# Shaping a helical minibinder against NusG

A phenylalanine sits beside a proline in a loop of NusG, the bacterial transcription termination/antitermination protein, presenting an aromatic ring to a potential partner. Here that partner is a 94-residue minibinder with four helices. Every structure and every effect on binding below is a computational prediction, not a measurement.

Target sequence: MNDAKWYALRIYSGQENKVRAYLDKEIEYQDMKDMIPNVMLPTEKIIEMKSGKQKHKEKMLYPGYIIIQMVLNEKAKHLVLNTPGILNFVGPQNAPIPLKPSEVEAIMGRIVEGAKEDKIVEVSFRVGDVVKVVDGPFNDFTGSVEEINEEKHKVKVLVSVFGRPTPIELDFLQVKLEK

Starting binder: ELLRLKNLSESQRKRFFEIRDRFYEVYRSSDDDDDDYSPYREPYLAFFEFLADVLDDDDDDDDDDDDLFDYLSKAFSASAFQLLLLFDDMENEN

Folding the sequences together gives this model.
Amino acid sequence: MNDAKWYALRIYSGQENKVRAYLDKEIEYQDMKDMIPNVMLPTEKIIEMKSGKQKHKEKMLYPGYIIIQMVLNEKAKHLVLNTPGILNFVGPQNAPIPLKPSEVEAIMGRIVEGAKEDKIVEVSFRVGDVVKVVDGPFNDFTGSVEEINEEKHKVKVLVSVFGRPTPIELDFLQVKLEK
Amino acid sequence: ELLRLKNLSESQRKRFFEIRDRFYEVYRSSDDDDDDYSPYREPYLAFFEFLADVLDDDDDDDDDDDDLFDYLSKAFSASAFQLLLLFDDMENEN
């Protein structure tokens, strides 16, 4: 592995498995494994309870996208862009953005882990309460709780952004009771 | 389902591309530190404001409210990677 970095590819939605198969074939046919060592479909395993039975399922984390580890040279780009079902690399026109290693590591972690165990989160707020966002790019914004999903540990909060009431779904850990 | 660039006015499209290009610049130049949102705060807010402006101007609140909620929720809690994909999704015709 020389300069291989990870990139995101936009593909026709619903064709993720076909595109992966086409890529794998073409990489082998052109003997390009050294230049394109990995192709990943970002999925996670989920557990559904159906009629009282656990059912294991795979869900696309990012429908319409796959990630690919490759050396960004003209031959490898040509192979990828000529693969049926691939629309383009994500990023500025003709300048694919290499993904940050920490983002790729996070994606890989979700693929391996599958279902999340319950967080130890004590819900301190109720519908109608005012909460403050305490994590992420919008920390310190406040809003009122509209809905609480205790099973998924999600809360729907009506946040005023630039004077506009906007409903946003957040994790329990992203908010705290304001009063 | 999703907001598409083709449905925007010329000035809205220009604003979208300016925000996107600024985000790309920040993403390329920022350290790989997933706990530090400081470099991304302004482009995130700009994109959030853009979505709210564009989608809130529609007079049909049933269909547009569902799309607005989905996009704003995604932008509000998006990782940098998720925001890259969201920009790409908006400009892709399918």
């Amino acid at each position: 592995m020389n300069d291989a970095k990870w990139y995101a590819l936009r593909i026709y939605s619903g064709q993720e498995n076909k595109v992966r198969a086409y890529l794998d074939k073409e990489i082998e046919y052109q003997d390009m494994k050294d230049m394109i060592p990995n192709v990943m479909l970002p999925t996670e395993k989920i557990i559904e309870m159906k009629s009282g039975k656990q059912k294991h399922k795979e869900k696309m984390l990012y429908p319409g996208y796959i990630i690919i580890q490759m050396v960004l040279n003209e031959k490898a780009k040509h192979l990828v862009l000529n693969t049926p079902g691939i629309l383009n690399f994500v990023g500025p026109q003709n300048a694919p953005i290499p993904l940050k290693p920490s983002e790729v590591e996070a994606i890989m972690g979700r693929i391996v882990e599958g279902a999340k165990e319950d967080k130890i989160v004590e819900v301190s707020f109720r519908v109608g309460d005012v909460v403050k966002v305490v994590d992420g790019p919008f920390n310190d914004f406040t809003g009122s709780v509209e809905e609480i999903n205790e099973e998924k540990h999600k809360v729907k909060v009506l946040v005023s952004v630039f004077g506009r009431p906007t409903p946003i779904e957040l994790d329990f850990l992203q908010v705290k009771l304001e009063k | 389902e999703l907001l598409r660039l083709k449905n925007l006015s010329e000035s809205q499209r220009k604003r979208f591309f300016e925000i996107r290009d600024r985000f790309y610049e920040v993403y390329r130049s920022s350290d790989d530190d997933d706990d530090d949102y400081s470099p991304y705060r302004e482009p995130y807010l700009a994109f959030f404001e853009f979505l709210a402006d564009v989608l809130d101007d529609d007079d049909d609140d049933d269909d547009d409210d569902d799309d607005l909620f989905d996009y704003l929720s995604k932008a509000f809690s998006a990782s940098a990677f998720q925001l890259l994909l969201l920009f790409d999704d908006m400009e892709n015709e399918n």

Each design is made from, and compared with, the best so far, called the incumbent. Residues belong to the binder unless marked as the target's.

## Helix 2 and its neighbors

The first design has alanine in place of Arg41, isoleucine in place of Glu49 and leucine in place of Ala80. Predicted binding is weaker. In helix 2, Ala41 loses arginine's hydrogen bond to the backbone of target Asn139, while Ile49 still meets target Phe162. In helix 4, Leu80 trades a backbone hydrogen bond to target Glu103 for packing. Their effects cannot be separated.

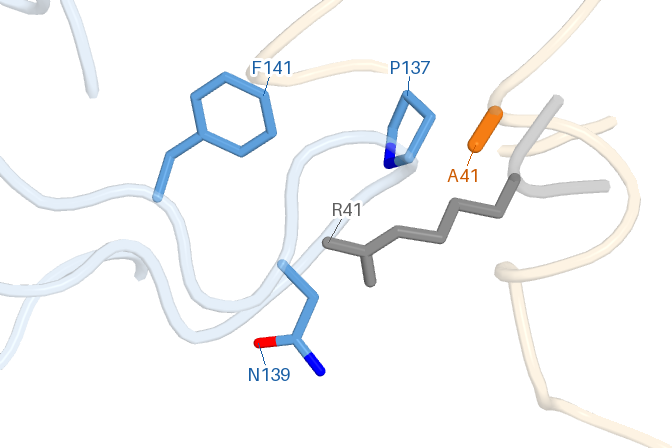
Alanine (orange) in place of Arg41 (gray), with target Pro137, Asn139 and Phe141 (blue). Throughout, dashed lines are the polar contacts of just the one model drawn; some don't hold up in repeat predictions, and the text doesn't count them.

With aspartate in place of Glu49, lysine in place of Asp53 and tyrosine in place of Phe76, predicted binding is weaker. Reversing the charge at 53 removes a salt bridge to target Arg164. In helix 3, Tyr76 keeps target Phe138 and Ile168 but loses target Val133 and Leu170, perhaps because a hydroxyl suits this nonpolar patch poorly.

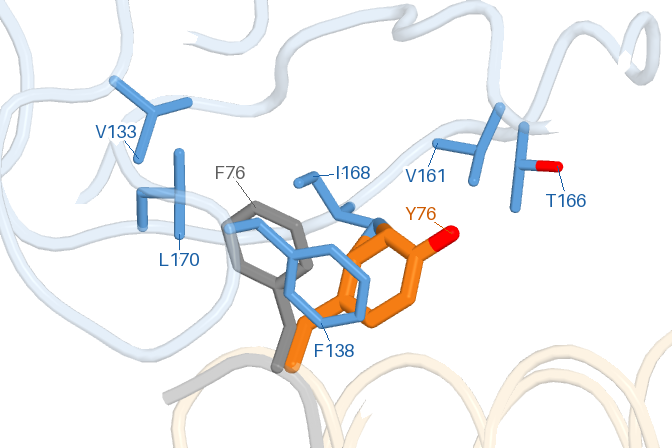
Tyrosine in place of Phe76, with target Val133, Phe138, Ile168 and Leu170.

Serine in place of Phe76, tyrosine in place of Ala80 and methionine in place of Gln82 make predicted binding much weaker. The binder cannot be placed reliably, so its contacts are unknown. Exchanging a large hydrophobic ring for small, polar serine is a plausible cause.

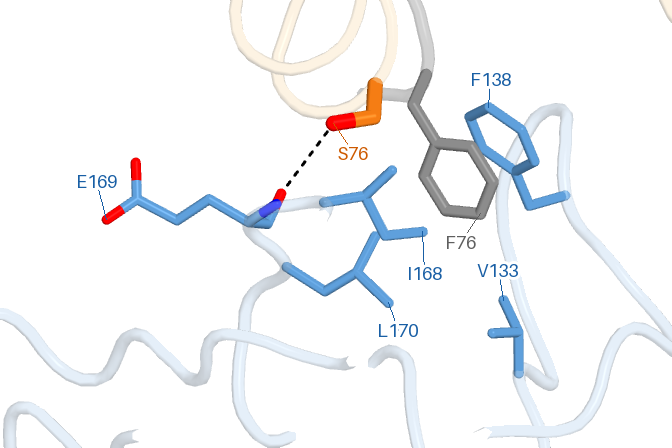
Serine in place of Phe76, with target Val133, Phe138, Ile168 and Leu170.

Next come glycine in place of Arg28, arginine in place of Phe69 and valine in place of Leu85, and predicted binding is weaker. Helix 1 loses a hydrogen bond to the backbone of target Ala95. In helix 3, Phe69 lies against target Lys156, Pro167 and Ile168, whereas arginine only grazes the proline. In helix 4, the shorter Val85 keeps target Tyr65 but loses target Tyr62.

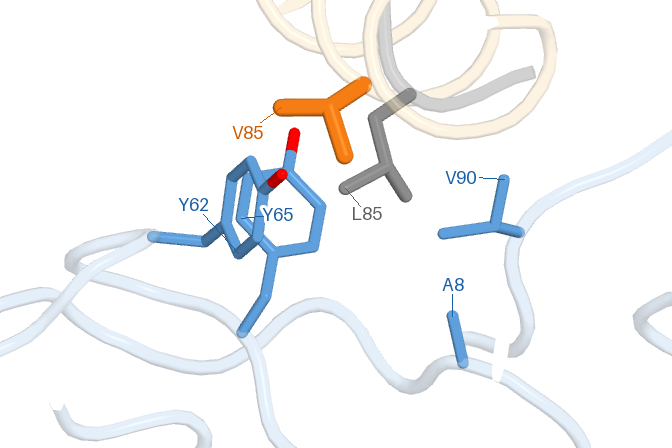
Valine in place of Leu85, with target Tyr62, Tyr65 and Val90.

Histidine in place of both Arg41 and Leu72 gives stronger predicted binding, and this design becomes the incumbent. His41 gives up the bond to target Asn139, and His72 in helix 3, like leucine, only brushes target Thr166 and Ile168. Ser77 gains a hydrogen bond to target Gln174, which may help, but the histidines' own contacts do not explain the gain.

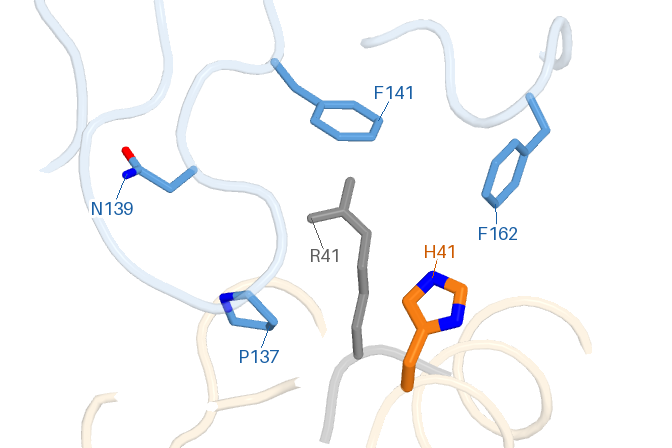
Histidine in place of Arg41, with target Pro137, Asn139, Phe141 and Phe162.

## The aromatic faces of the helices

With arginine in place of Tyr27, leucine in place of Ser73 and glycine in place of Phe76, predicted binding is weaker. In helix 1, Arg27 forms a salt bridge with target Glu103 but loses tyrosine's packing against target Leu99 and Lys100. In helix 3, Leu73 loses serine's hydrogen bond to the backbone of target Glu169, and Gly76 vacates the hydrophobic patch. The binder also shifts position.

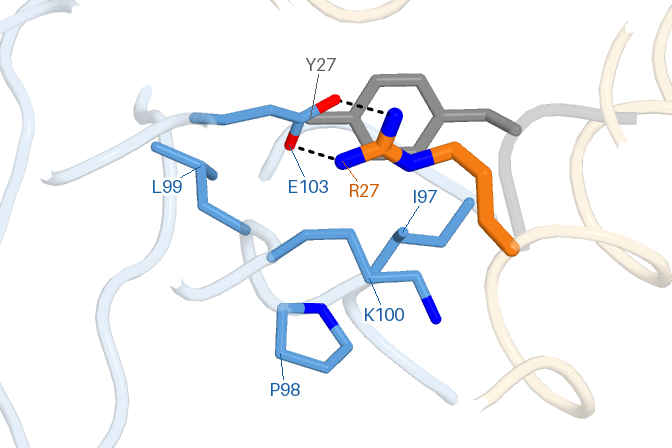
Arginine in place of Tyr27, with target Ile97, Leu99, Lys100 and Glu103.

Glutamine in place of Tyr27, lysine in place of Phe81 and tyrosine in place of the terminal Asn94 leave predicted binding much weaker. No reliable arrangement of the complex emerges. In the incumbent, Phe81 of helix 4 nestles among target Tyr62, Leu99, Glu103 and Ile107, a largely nonpolar setting that probably disfavors lysine.

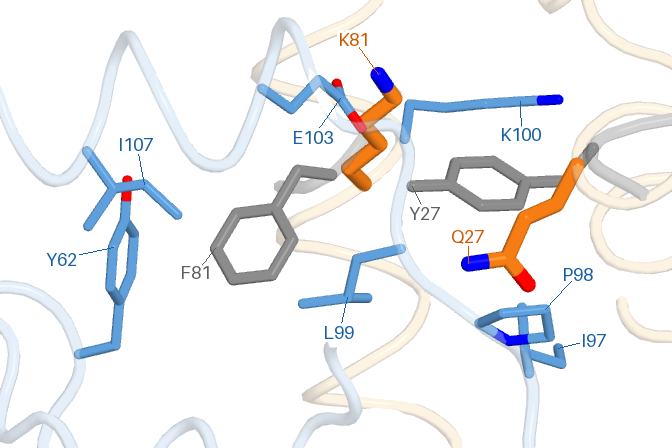
Glutamine in place of Tyr27 and lysine in place of Phe81, laid onto the incumbent's pose, with target Tyr62, Leu99 and Glu103.

A design with tryptophan in place of Tyr44, isoleucine in place of Phe48 and asparagine in place of Phe81 has weaker predicted binding. In helix 2, Trp44 leaves target Pro137 for target Asn139 and Phe141, and Ile48 keeps target Val161 but loses target Phe138 and Ile168. Asn81 bonds to the backbone of target Lys100 but loses target Tyr62 and Ile107. Lost ring packing may outweigh the new bond.

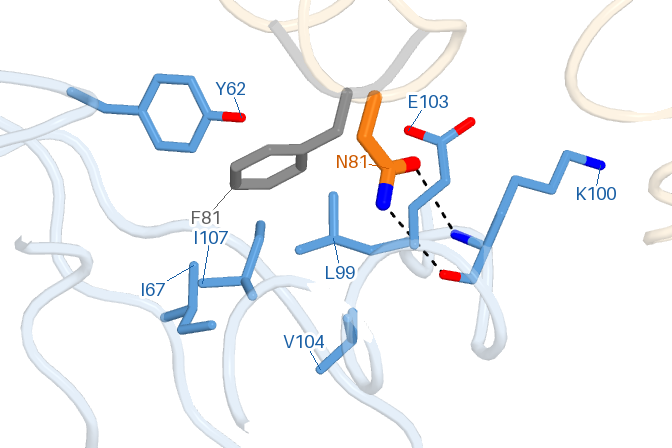
Asparagine in place of Phe81, with target Tyr62, Leu99, Lys100 and Ile107.

With alanine in place of Tyr27, serine in place of His41 and glutamine in place of Phe76, predicted binding is far weaker. Ala27 loses tyrosine's hydrogen bonds and only skims the target loop around Lys100. Polar Gln76 gives up the hydrophobic patch. Position 41 has no lasting contact before or after, so the missing rings are the likelier causes.

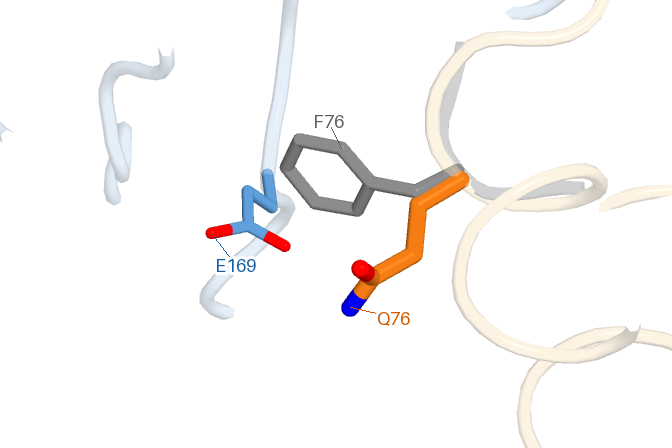
Glutamine in place of Phe76, with target Glu169 and the incumbent laid onto the new pose.

## The loops and flanking positions

Tyrosine in place of Arg28, proline in place of Ala80 and glutamate in place of Gln82 leave predicted binding about the same, so the incumbent stays. In helix 4, Glu82 gains a hydrogen bond to target Tyr62 and a salt bridge to target Arg110. Tyr28, however, loses arginine's bond to target Ala95. The gains and losses may cancel.

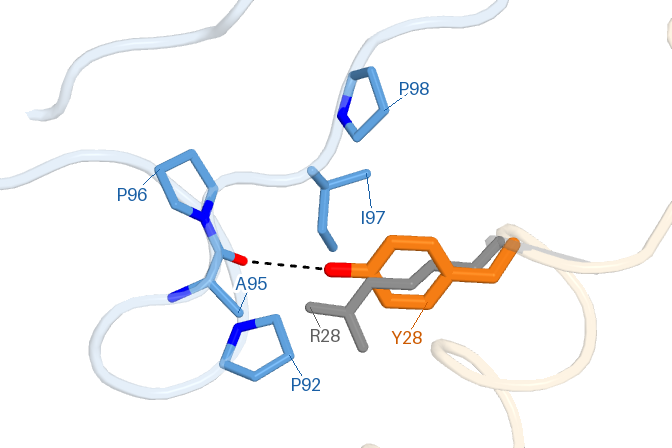
Tyrosine in place of Arg28, with target Pro92, Ala95 and Ile97.

In the binder's loops, glutamate in place of Asp32, histidine in place of Tyr37 and leucine in place of Ala78 make predicted binding much weaker. Asp32 hydrogen-bonds to both the backbone and side chain of target Ser102. Glu32 holds no lasting contact despite its identical charge, suggesting that length matters. His37 also loses tyrosine's packing against target Gly136 and Pro137.

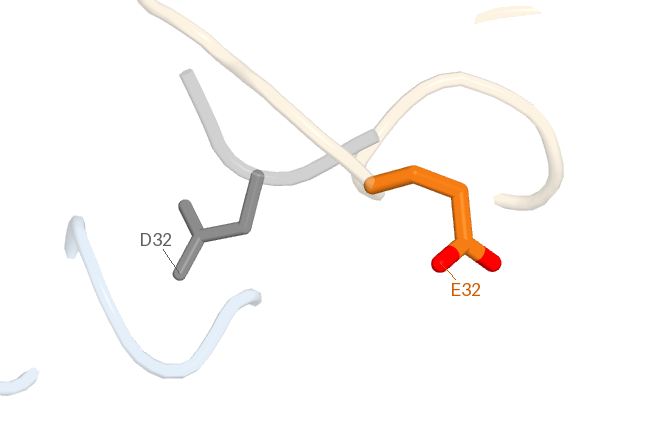
Glutamate in place of Asp32, with the incumbent laid onto the new pose and no target residue near enough to draw.

With isoleucine in place of Tyr40, aspartate in place of Glu49 and isoleucine in place of Asn92, predicted binding is far weaker. In helix 4, Ile92 cannot make asparagine's hydrogen bond to target Arg10. In helix 2, Asp49 loses already faint contacts, and Ile40 meets target Pro137 while Tyr44 leaves it. Leu45 also leaves target Phe138, so this rearrangement may contribute.

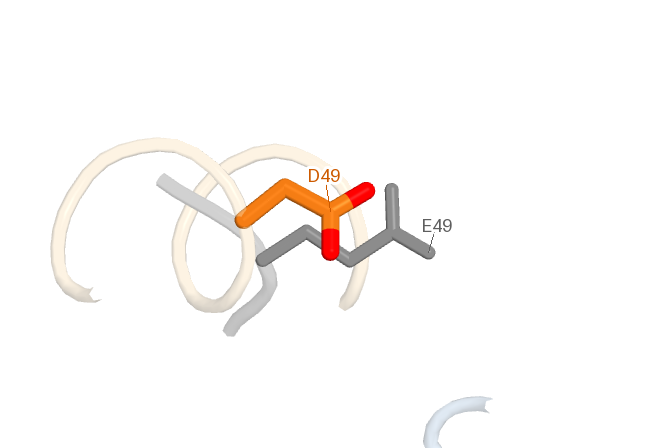
Aspartate in place of Glu49, with the incumbent laid onto the new pose and no target residue near enough to draw.

With valine in place of Ser30, phenylalanine in place of Asp35 and leucine in place of Ala75, predicted binding is stronger, making this the incumbent. In the loop, Val30 keeps a backbone hydrogen bond to target Lys100, and Phe35, like aspartate, finds no steady partner. Leu75 in helix 3 just reaches target Pro137. The benefit may be indirect, since His41, His72 and Asp88 gain contacts with target Pro137, Thr166 and Arg10, respectively.

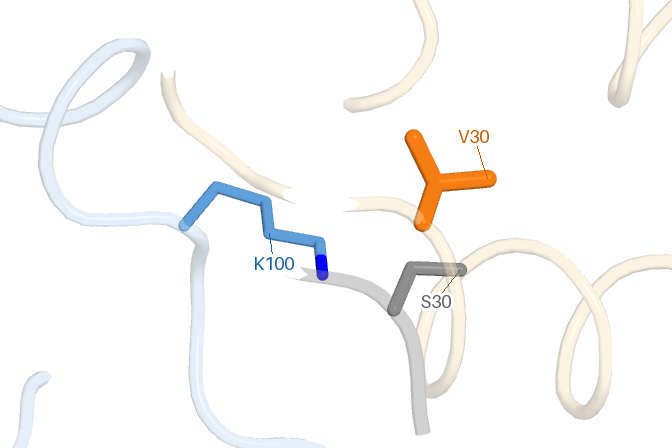
Valine in place of Ser30, with target Lys100.

## Around target Ile97 and Leu99

Methionine in place of both Tyr37 and Leu84, with leucine in place of Ser73, gives much weaker predicted binding. Met37 keeps target Pro137, and Met84 in helix 4 adds target Val90 and Leu99 to leucine's contact with target Ile97. Helix 3 may be the problem: Leu73 lacks a hydroxyl for the backbone of target Glu169, and Ser77 loses its bond to target Gln174.

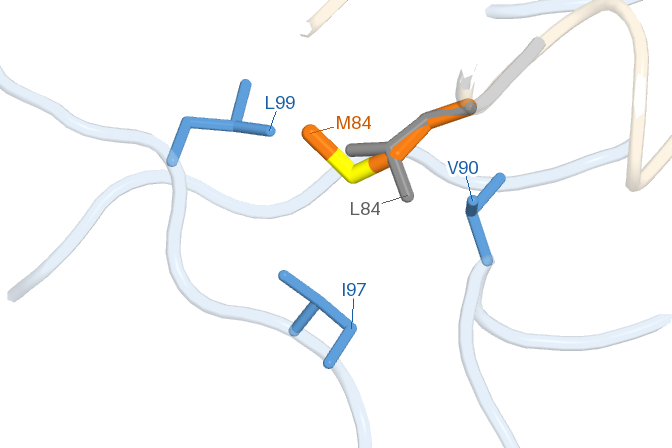
Methionine in place of Leu84, with target Val90, Ile97 and Leu99.

Alanine in place of Glu49, asparagine in place of Ala52 and methionine in place of Leu84 give stronger predicted binding, and all are carried forward. Met84 moves from target Ile97 to target Leu99, while Ala49 and Asn52 in helix 2 touch the target only lightly. New packing of Arg20 against target Pro92 and of Leu85 against target Val90 may help, although Tyr24 and Tyr27 lose contacts.

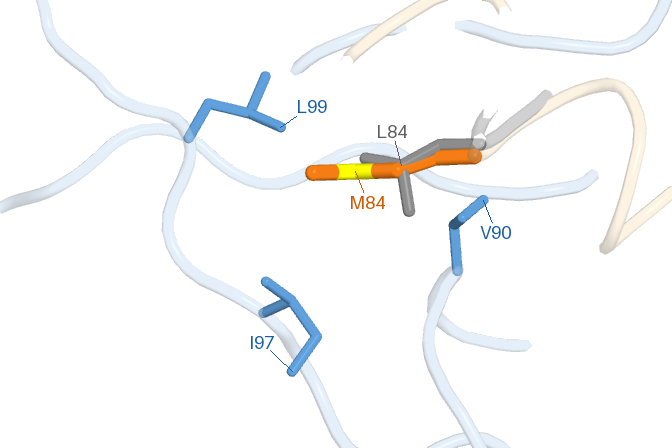
Methionine in place of Leu84, with target Val90, Ile97 and Leu99.

With arginine in place of Tyr27 and glycine in place of Phe76, predicted binding is weaker. Arg27 leaves target Ile97 but bonds to the backbone of target Pro98 and pairs with target Glu103. Gly76 makes a backbone hydrogen bond to target Gln174, probably a poor exchange for a ring lying against target Phe138, Val159, Val161 and Ile168.

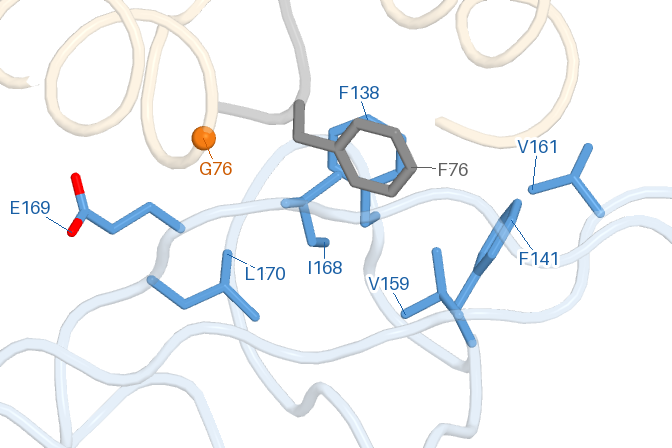
Glycine in place of Phe76, with target Phe138, Val159, Val161 and Ile168.

Arginine in place of Tyr27 and methionine in place of Tyr37 leave predicted binding essentially unchanged, and the incumbent stays. Arg27 repeats its polar contacts, and Met37 covers target Pro137 as tyrosine does. Both appear tolerable, which points to Gly76 as the preceding design's liability.

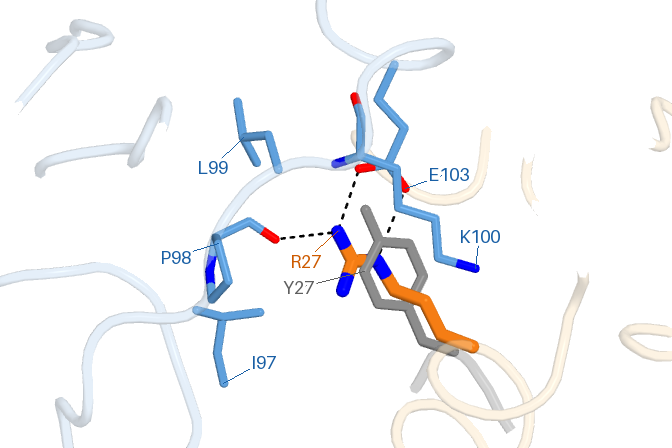
Arginine in place of Tyr27, with target Ile97, Pro98, Lys100 and Glu103.

With arginine in place of Tyr27, glutamate in place of Leu45 and leucine in place of Ser73, predicted binding is much weaker. Arg27 behaves as before. In helix 2, Leu45 touches target Phe138, Phe141 and Phe162, but glutamate keeps only the last, plausibly because charge suits this aromatic cluster poorly. Leu73 lies against target Ile168 and Glu169 without serine's hydrogen bond.

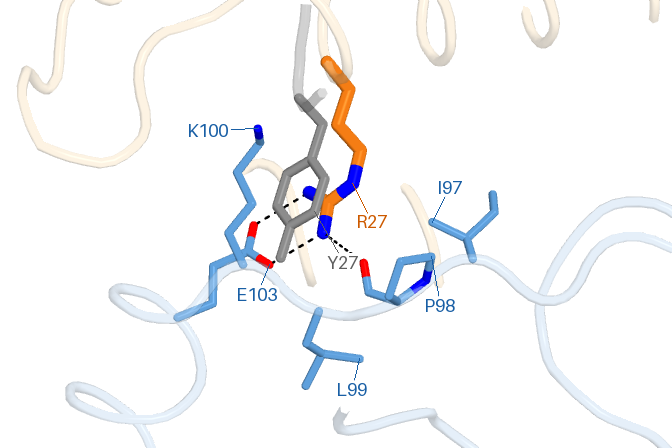
Arginine in place of Tyr27, with target Ile97, Pro98, Lys100 and Glu103.

## The whole interface

The best design carries Val30, Phe35, His41, Ala49, Asn52, His72, Leu75 and Met84. Its interface is modelled with confidence, and its predicted binding is much stronger than the starting binder's.

Final binder: ELLRLKNLSESQRKRFFEIRDRFYEVYRSVDDDDFDYSPYHEPYLAFFAFLNDVLDDDDDDDDDDDDLFDYHSKLFSASAFQLMLLFDDMENEN

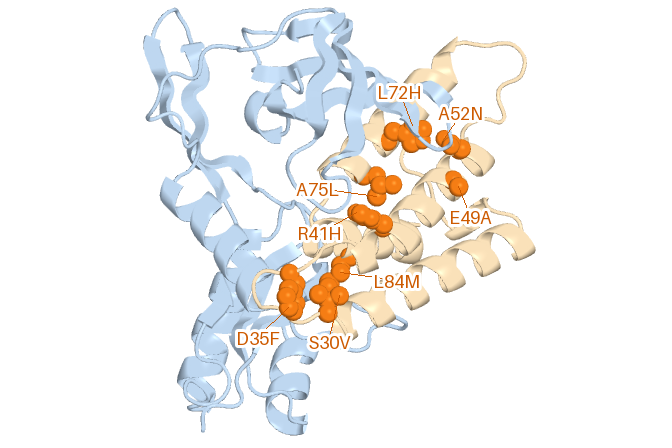
The final complex, with the target pale blue, the binder pale orange and substituted side chains as orange spheres.

Because the substitutions come in groups, preferences at single positions are inferences. The predictions favor a hydrophobic center: phenylalanines at 48 and 76 and leucine at 45 on the target surface around Phe138 and Val161, and phenylalanine at 81 beside target Tyr62, Leu99 and Ile107. Around it they favor short hydrogen-bonding side chains: Asp32 for target Ser102, Ser73 for target Glu169 and Asn92 for target Arg10. Position 27 appears to accept tyrosine or arginine, and position 37 tyrosine or methionine.

The predictions disfavor small or polar replacements for Phe76, even tyrosine, along with polar or charged residues at 81, glutamate at 45 or 32, and leucine at 73. A new salt bridge or hydrogen bond does not ensure stronger predicted binding, especially when hydrophobic packing is lost alongside it.